Engineer: The target is an AMP-binding protein from Mediterranea massiliensis, and the binder is a nanobody.

Target sequence, possibly a single domain of the protein: MKKKNDADMLAVIARASNCHAMRPALVLDDRTYTYQELFGLAGSICETLRNLKEDIIGITAENCIETYASILAVLFSGKTYVMLHPDYPAERNCRIARQSGIGLLLYRHCPKFCVNGNRIQL

Starting nanobody, numbered sequentially like the target: QVQLVESGGGLVQAGGSLRLSCAASGRTDILRIMGWFRQAQGKEREFVATISLSGGSTYYTNSVKGRFTISRDDATNTVYLQMNSLKPEDTAIYYCAARVVYPINGYDDEKSYNYWGQGTQVTVSS

In silico complex, binder last:
Amino acid sequence: MKKKNDADMLAVIARASNCHAMRPALVLDDRTYTYQELFGLAGSICETLRNLKEDIIGITAENCIETYASILAVLFSGKTYVMLHPDYPAERNCRIARQSGIGLLLYRHCPKFCVNGNRIQL
Amino acid sequence: QVQLVESGGGLVQAGGSLRLSCAASGRTDILRIMGWFRQAQGKEREFVATISLSGGSTYYTNSVKGRFTISRDDATNTVYLQMNSLKPEDTAIYYCAARVVYPINGYDDEKSYNYWGQGTQVTVSS
């Protein structure tokens, strides 16, 4: 039931993004982004993720479009994401990353913590 | 993962031409955009030109439009920068760069380029 509801939700969100491409989807500090911009970035990240073998993807929780687009991209690619929070002590994020088995970290700004595996700056 | 190797730099007189090459190797299937940045002595690195690897769309900084042409050879994963009508202010180390995601805010965002070459010196004498 939960998996079916999640897939239905993603399909509804994708259809809404097509119908409302130029409308505001996200407002961050000093900029408004359209659905086309958000889902365009998410689609690009998703294509890259599909070419990669890593299944557990770390995402640094930053207040930027890249974070939200990464979450969508991981979900659309059928992979699992784990959030790492810059406000946590570095050792806590490193422990979460180790215990979660993160193989790839997506981030916008260089994090203060280390993760084993690959990194892609967005 | 991905290695970028530049070639073709050198010394040329003002008004002359050079062609830079950047060969990509390794996991090149994840690359979306390749391009060139340059850094003159004592200055910050600046955007020069990019090319999209899926549609071939190109973008140039204003100071090189009409003089520089970026192109690619899909078969060899090589990108070229043809530099014509060179000026002394074009003197710089030219870096090849590649990114794995299409830009949202612009192709000139240096921080979003995931892979960089070692650089090749271009010197334009007056």
């Amino acid at each position: 039931m939960k998996k079916k509801n999640d897939a239905d939700m993603l399909a509804v969100i994708a259809r809404a993004s097509n119908c409302h491409a130029m409308r505001p989807a996200l407002v961050l500090d000093d900029r408004t982004y359209t659905y086309q911009e958000l889902f365009g970035l998410a689609g690009s990240i998703c294509e890259t993720l599909r070419n990669l073998k890593e299944d557990i993807i770390g995402i640094t929780a930053e207040n930027c479009i890249e974070t939200y687009a990464s979450i969508l991209a991981v979900l659309f690619s059928g992979k699992t994401y784990v959030m790492l929070h810059p406000d946590y002590p570095a050792e806590r994020n490193c422990r979460i990353a180790r215990q979660s088995g993160i193989g790839l970290l997506l981030y916008r700004h260089c994090p203060k913590f280390c993760v084993n595996g690959n990194r892609i700056q967005l | 993962q991905v290695q970028l190797v530049e070639s073709g730099g050198g010394l040329v007189q003002a008004g002359g031409s050079l062609r830079l090459s950047c060969a990509a190797s390794g996991r090149t299937d994840i690359l979306r955009i390749m391009g060139w940045f340059r850094q003159a002595q004592g200055k910050e690195r600046e955007f020069v030109a990019t090319i999209s690897l899926s549609g071939g769309s190109t973008y140039y900084t204003n100071s090189v439009k009409g003089r520089f042409t970026i192109s690619r050879d899909d078969a060899t994963n090589t990108v070229y920068l043809q530099m014509n009508s060179l000026k002394p202010e074009d003197t710089a180390i030219y870096y090849c760069a590649a990114r794995v995601v299409y830009p949202i805010n612009g192709y000139d965002d240096e921080k979003s380029y995931n892979y960089w070459g070692q650089g090749t010196q271009v010197t334009v004498s007056s």

Analyst: Every structure and every change in binding discussed here is computed by a model; none of it has been measured in a lab.

Engineer: The first change is in the nanobody's CDR1 loop: Arg27Tyr. It swaps a long, positively charged side chain for an aromatic one. What happens?

Analyst: It is predicted to bind worse than the starting design, so Arg27 stays. In the starting design, Arg27 makes only light contact with Leu52 and Asn118 of the target. With Tyr27 the model doesn't settle on a placement, so there are no new contacts to read. Losing so slight a contact doesn't obviously account for the result.

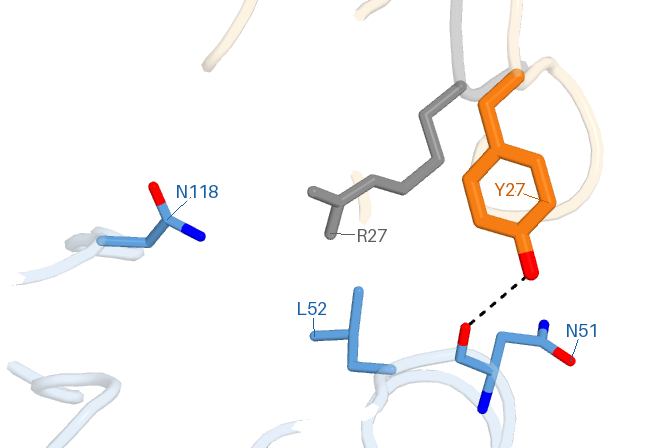
Close-up of Arg27Tyr near the target's Asn51, Leu52 and Asn118, with the old side chain in gray, the new one in orange and the target's residues in blue. The close-ups each come from a single predicted structure, whose polar contacts are dashed; a bond that most other predictions lack is treated as absent in the text.

Engineer: Next is CDR3, near the far end of the loop: Ser112Gly, which removes the side chain altogether.

Analyst: The predicted effect is positive, and Gly112 enters the incumbent. The contacts would not have suggested it. Ser112 hydrogen-bonds to the target's Arg108 and, through its side chain, to the backbone of Leu122. Gly112 keeps only a light touch on Gln121 and Leu122. Visible bonds are lost while predicted binding improves, and the contacts don't explain why.

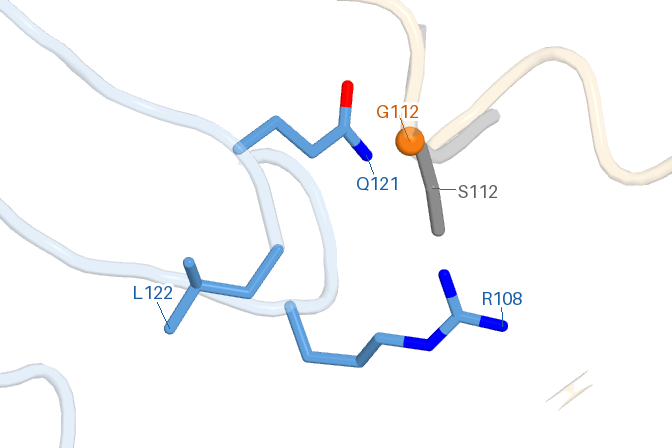
Close-up of Ser112Gly with the target's Arg108, Gln121 and Leu122.

Engineer: Now two changes at once, Asp29Tyr/Arg99Phe. One is in CDR1, the other at the start of CDR3, and each puts an aromatic ring where there was a charge.

Analyst: This variant is expected to be a much weaker binder, and the incumbent stands. Before the change, Asp29 lightly touches the target's Asn51, and Arg99 lightly touches Leu122. Afterwards neither new residue has a placement the model trusts. Two bulky rings may be hard to fit where contact was so slight, but the pair can't be split into separate effects.

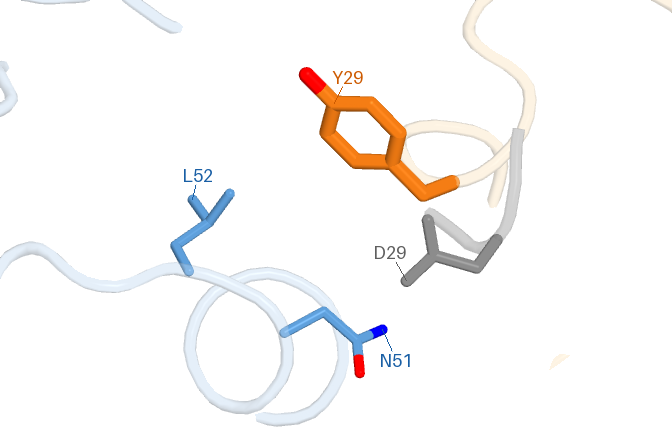
Close-up of Asp29Tyr with the target's Asn51 and Leu52.

Engineer: Arg27Tyr comes up again, this time with Gly112 in the background. Does the new context matter?

Analyst: The change is predicted to destabilize the complex, and by a wide margin, so Arg27 is kept. In this incumbent Arg27 has a clearer job than it had at the start: its side chain hydrogen-bonds to the backbone of the target's Asn51. The model gives no reliable position for Tyr27, so whether the tyrosine could take over that bond is left open.

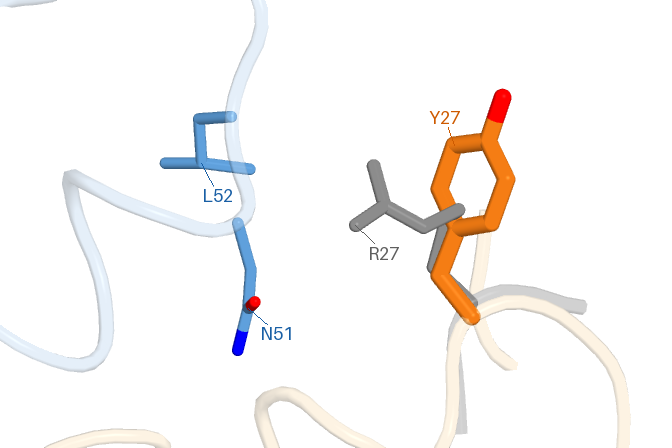
Close-up of Arg27Tyr in the Gly112 background, with the target's Asn51 and Leu52.

Engineer: Back to CDR3 for Ile104Thr/Gly112Ala. The first makes a greasy side chain smaller and more polar; the second adds a single methyl group.

Analyst: Much weaker binding is predicted, and neither change is carried forward. Ile104 sits against the target's Tyr33, Glu37 and Leu41, while Gly112 only grazes Gln121 and Leu122. The variant's own arrangement is too uncertain to interpret. Threonine offers less greasy surface than isoleucine, which may be part of the cost, but the alanine came with it and its share is unknown.

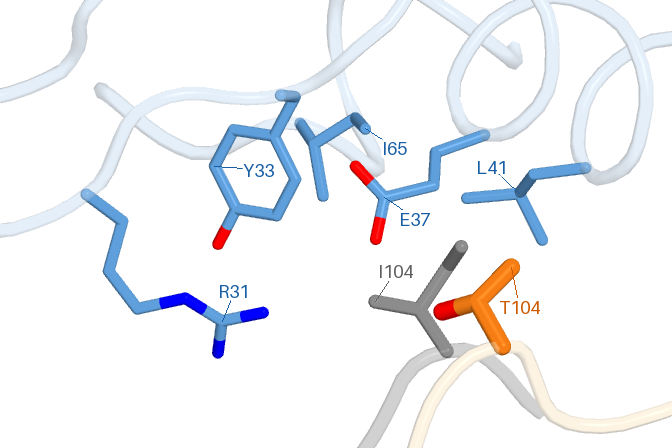
Close-up of Ile104Thr, laid onto the earlier design's pose, with the target's Arg31, Tyr33, Glu37, Leu41 and Ile65.

Engineer: A single change in CDR1, then: Ile30Trp. It stays hydrophobic but gets much larger.

Analyst: The predicted effect is strongly negative, so Ile30 remains. It lies against the target's Asn51 and Leu52, a modest contact that suits a mid-sized greasy side chain. Trp30 gets no dependable placement. Since it is still hydrophobic, size is the likelier problem, though that is an inference.

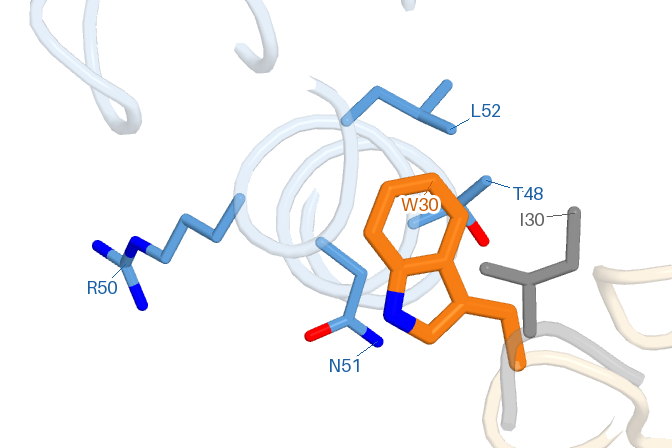
Close-up of Ile30Trp, laid onto the earlier design's pose, with the target's Thr48, Arg50, Asn51 and Leu52.

Engineer: Two CDR3 changes together: Asn105Arg/Lys111Tyr. One position gains a positive charge, the other gives one up for an aromatic ring.

Analyst: This variant is predicted to bind far better, and both changes join the incumbent. Asn105 had hydrogen-bonded to the target's Arg31. Arg105 instead forms a salt bridge with Glu66 and lies along Arg108, despite the like charges being close. Lys111 had touched Arg108, His109 and Gln121 only lightly; Tyr111 rests firmly against all three. A new charge pair and a broader aromatic contact could both contribute, but the two were never tried apart, so neither earns the credit alone.

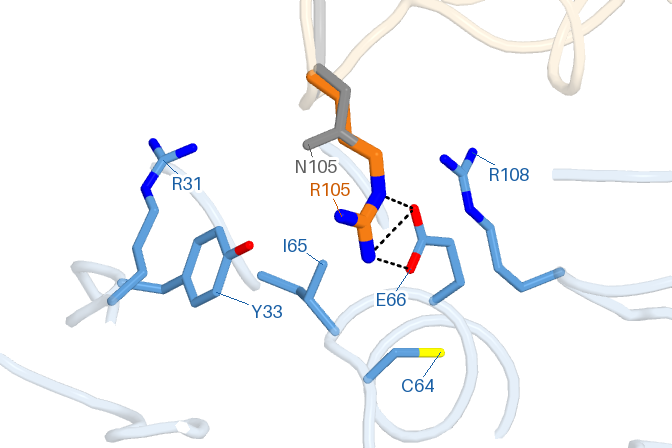
Close-up of Asn105Arg with the target's Arg31, Tyr33, Cys64, Ile65, Glu66 and Arg108.

Engineer: Arg32Lys in CDR1 is a subtler swap, one positive side chain for another.

Analyst: It is expected to be a stronger binder, and Lys32 is carried forward. Arg32 lies against the target's Glu47 and forms a salt bridge with it, and Lys32 does the same. Keeping a positive charge opposite Glu47 makes sense, but that explains why the change is tolerated, not why it helps. The contacts don't show the source of the gain.

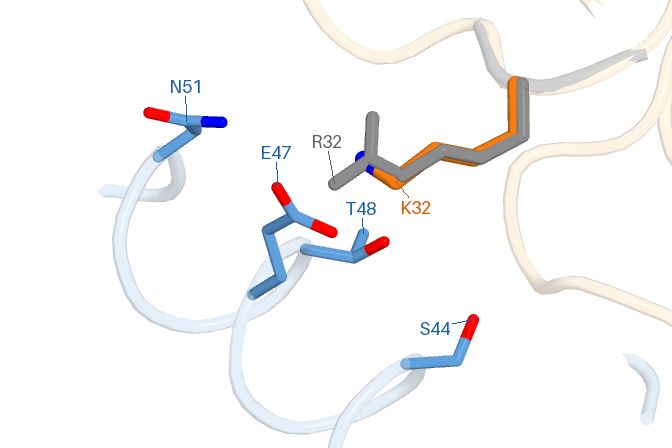
Close-up of Arg32Lys with the target's Ser44, Glu47, Thr48 and Asn51.

Engineer: Position 112 again, now Gly112Asp. That places a negative charge near the target's Arg108.

Analyst: Much worse binding is predicted, even though the expected salt bridge to Arg108 does form. Gly112 stays. Other contacts appear too: the backbone of Asp29 hydrogen-bonds to Asn51, Ile30 reaches Thr48, and Tyr111 bonds to the backbone of Arg108. Against that, Val100 loses its packing against Thr48 and Ile120, and Val101 loses Leu122. The lost hydrophobic contacts may outweigh the new polar ones.

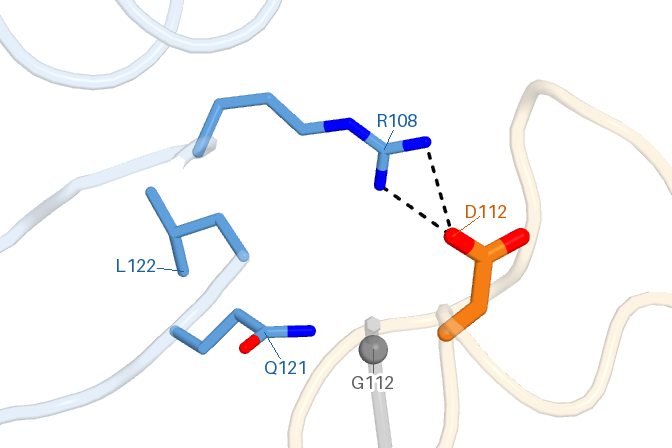
Close-up of Gly112Asp with the target's Arg108, Gln121 and Leu122.

Engineer: Here is a triple: Asp29Tyr/Ile30Gln/Ile104Asn. Two of the three replace isoleucine with a polar amide.

Analyst: The combination is predicted to destabilize the complex badly, and nothing is kept. In the incumbent Asp29 grazes Asn51, Ile30 covers Leu52, and Ile104 nestles among Tyr33, Glu37, Leu41 and Ile65. None of the replacements has a pose worth reading. Putting polar groups against greasy target surface is a plausible cost, but with three changes together the blame can't be divided.

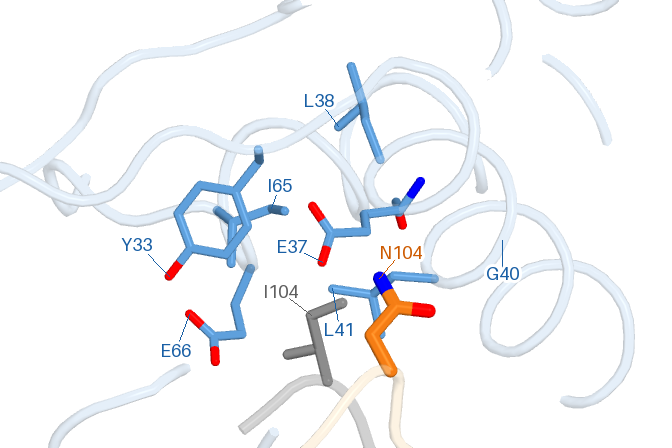
Close-up of Ile104Asn, laid onto the earlier design's pose, with the target's Tyr33, Glu37, Leu38, Gly40, Leu41, Ile65 and Glu66.

Engineer: Ile30Leu/Gly112Phe next. The first barely alters size or greasiness; the second puts a large ring where there is no side chain.

Analyst: A much weaker binder is expected, and the incumbent is unchanged. Ile30 rests on Leu52, and Gly112 only skims Gln121 and Leu122. The model is unsure where either new side chain goes. Phenylalanine is by far the bigger alteration, so crowding at 112 is the natural suspicion, but this variant alone can't confirm it.

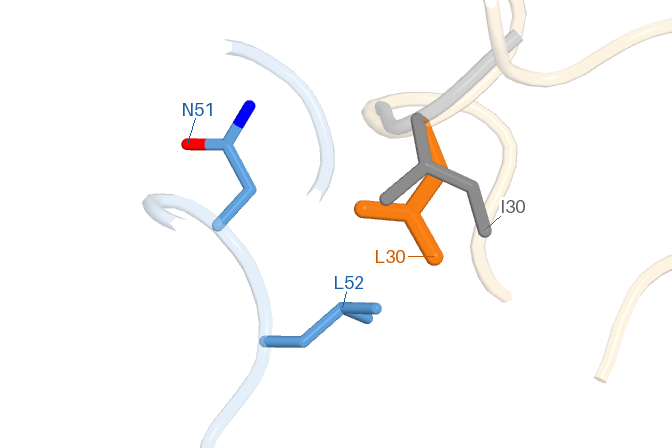
Close-up of Ile30Leu, laid onto the earlier design's pose, with the target's Asn51 and Leu52.

Engineer: Arg27Tyr returns, now alongside Lys32, Arg105 and Tyr111.

Analyst: This time predicted binding is essentially unchanged, and the incumbent keeps Arg27. Arg27 hydrogen-bonds through its side chain to the backbone of Asn51, and now Tyr27 is seen doing the same. The shared bond fits the neutral result. The same change looked harmful in two earlier backgrounds, so its effect seems to depend on the rest of the design.

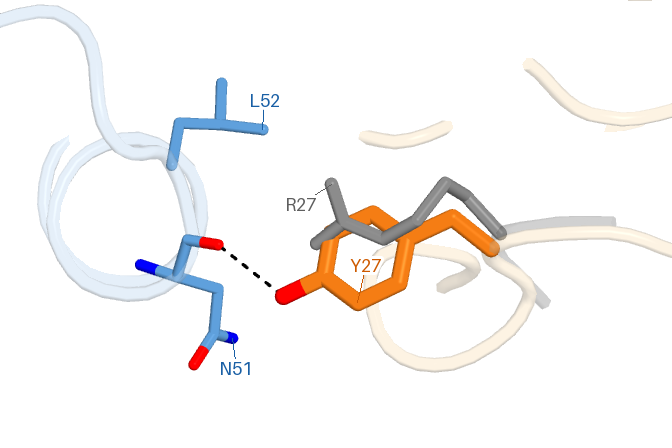
Close-up of Arg27Tyr in the later background, with the target's Asn51 and Leu52.

Engineer: Three changes to leucine: Ile30Leu/Val100Leu/Tyr102Leu, one in CDR1 and two in CDR3.

Analyst: The predicted effect is positive, and all three enter the incumbent. Leu30 keeps Leu52 and adds Asn51. Leu100 still rests against Ile120, though no longer against Thr48, and Leu102 still covers Ser44. The hydrogen bonds from positions 100 and 102, to Thr48 and Ser44, come from the nanobody's backbone, which may be why they survive a change of side chain. The gain belongs to the trio, not to any one leucine.

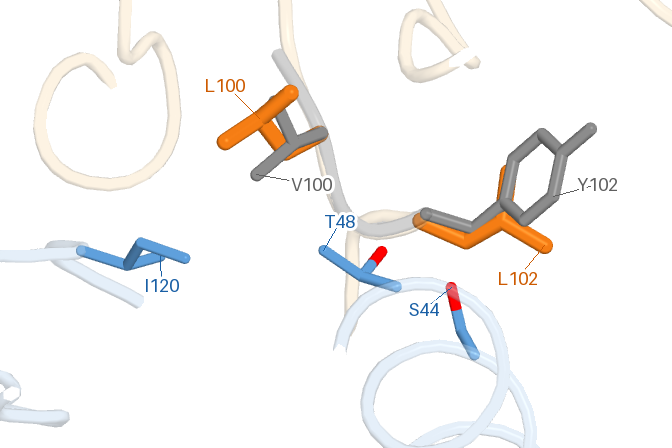
Close-up of Val100Leu and Tyr102Leu with the target's Ser44, Thr48 and Ile120.

Engineer: Another triple: Leu30Lys/Asp109Trp/Asn114His. It touches CDR1 and the later part of CDR3.

Analyst: Far weaker binding is predicted, so all three are dropped. Leu30 sits on Asn51 and Leu52, Asp109 forms a salt bridge with Arg108, and the side chain of Asn114 hydrogen-bonds to the backbone of Gln121. The replacements have no trustworthy placement. Tryptophan can't supply the negative charge that pairs with Arg108, which is one likely cost among three possible ones.

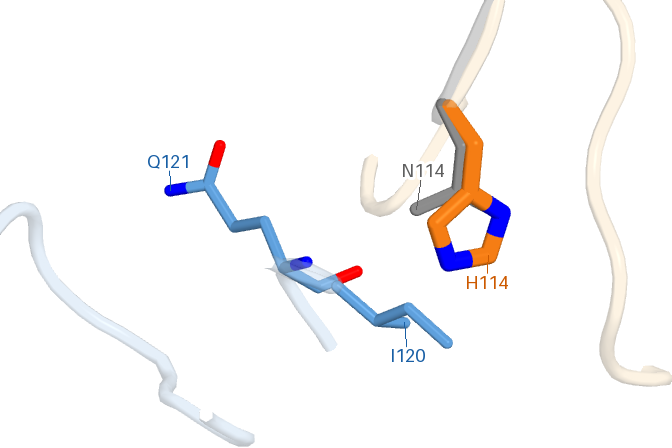
Close-up of Asn114His, laid onto the earlier design's pose, with the target's Ile120 and Gln121.

Engineer: And Asp109Val/Tyr111Phe? One removes a charge, the other only a hydroxyl group.

Analyst: It is predicted to bind much worse, and the incumbent holds. Asp109 is again paired with Arg108, while Tyr111 spreads over Arg108, His109 and Gln121. The new arrangement is unresolved. Valine, like tryptophan, lacks the charge to pair with Arg108, which may matter here, but the loss of the tyrosine's hydroxyl can't be ruled out.

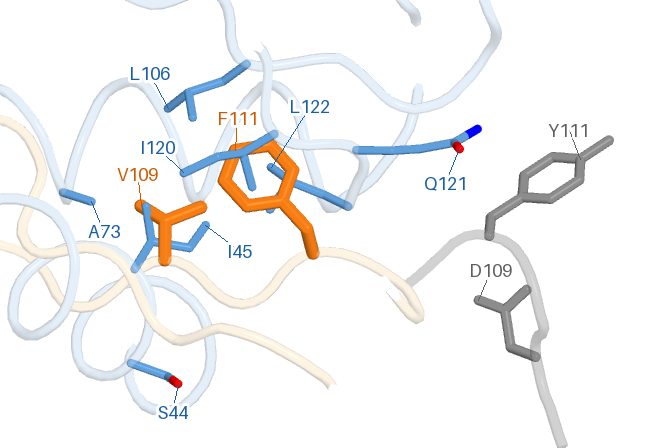
Close-up of Tyr111Phe and Asp109Val, laid onto the earlier design's pose, with the target's Ser44, Ile45, Ala73, Leu106, Ile120, Gln121 and Leu122.

Engineer: Which design comes out on top, then?

Analyst: The incumbent that gained the three leucines. Relative to the start it carries Ile30Leu/Arg32Lys/Val100Leu/Tyr102Leu/Asn105Arg/Lys111Tyr/Ser112Gly, and it is predicted to bind far better.

Final nanobody: QVQLVESGGGLVQAGGSLRLSCAASGRTDLLKIMGWFRQAQGKEREFVATISLSGGSTYYTNSVKGRFTISRDDATNTVYLQMNSLKPEDTAIYYCAARLVLPIRGYDDEYGYNYWGQGTQVTVSS

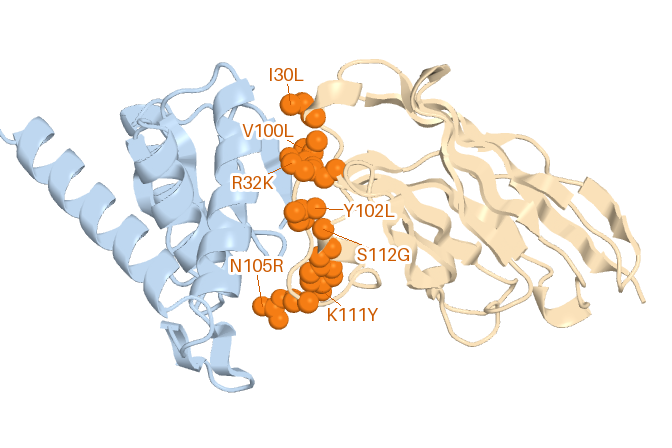
The whole final complex, with the target in pale blue, the binder in pale orange and the side chains that differ from the start as orange spheres.

Engineer: So what does this target want from a binder?

Analyst: The predictions favor a CDR3 that does most of the work, with CDR1 supporting it. At 104 they favor a greasy side chain among Tyr33, Glu37, Leu41 and Ile65; both variants with a polar residue there fare much worse, though always with other changes. At 100 and 102 leucine serves well, with backbone bonds to Thr48 and Ser44 alongside.

Charge should match the target's. Arg105 faces Glu66, Lys32 lies by Glu47, and Asp109 pairs with Arg108. Both variants that remove the acid at 109 lose heavily, again in combinations. Tyr111 adds a broad aromatic contact beside Arg108, and Asn114 holds the backbone of Gln121, though its one replacement was never tested alone.

In CDR1, position 30 favors a mid-sized greasy residue: tryptophan alone is much worse, and the polar or charged replacements fail in company. Position 27 can bond to the backbone of Asn51, with arginine the safer choice across backgrounds.

The clearest thing to avoid is filling position 112. Glycine beats serine and aspartate in single changes, and the variants with alanine or phenylalanine also do badly, though not in isolation. Aspartate's lesson is the broadest: a new salt bridge is no guarantee of better predicted binding if hydrophobic contacts nearby are lost.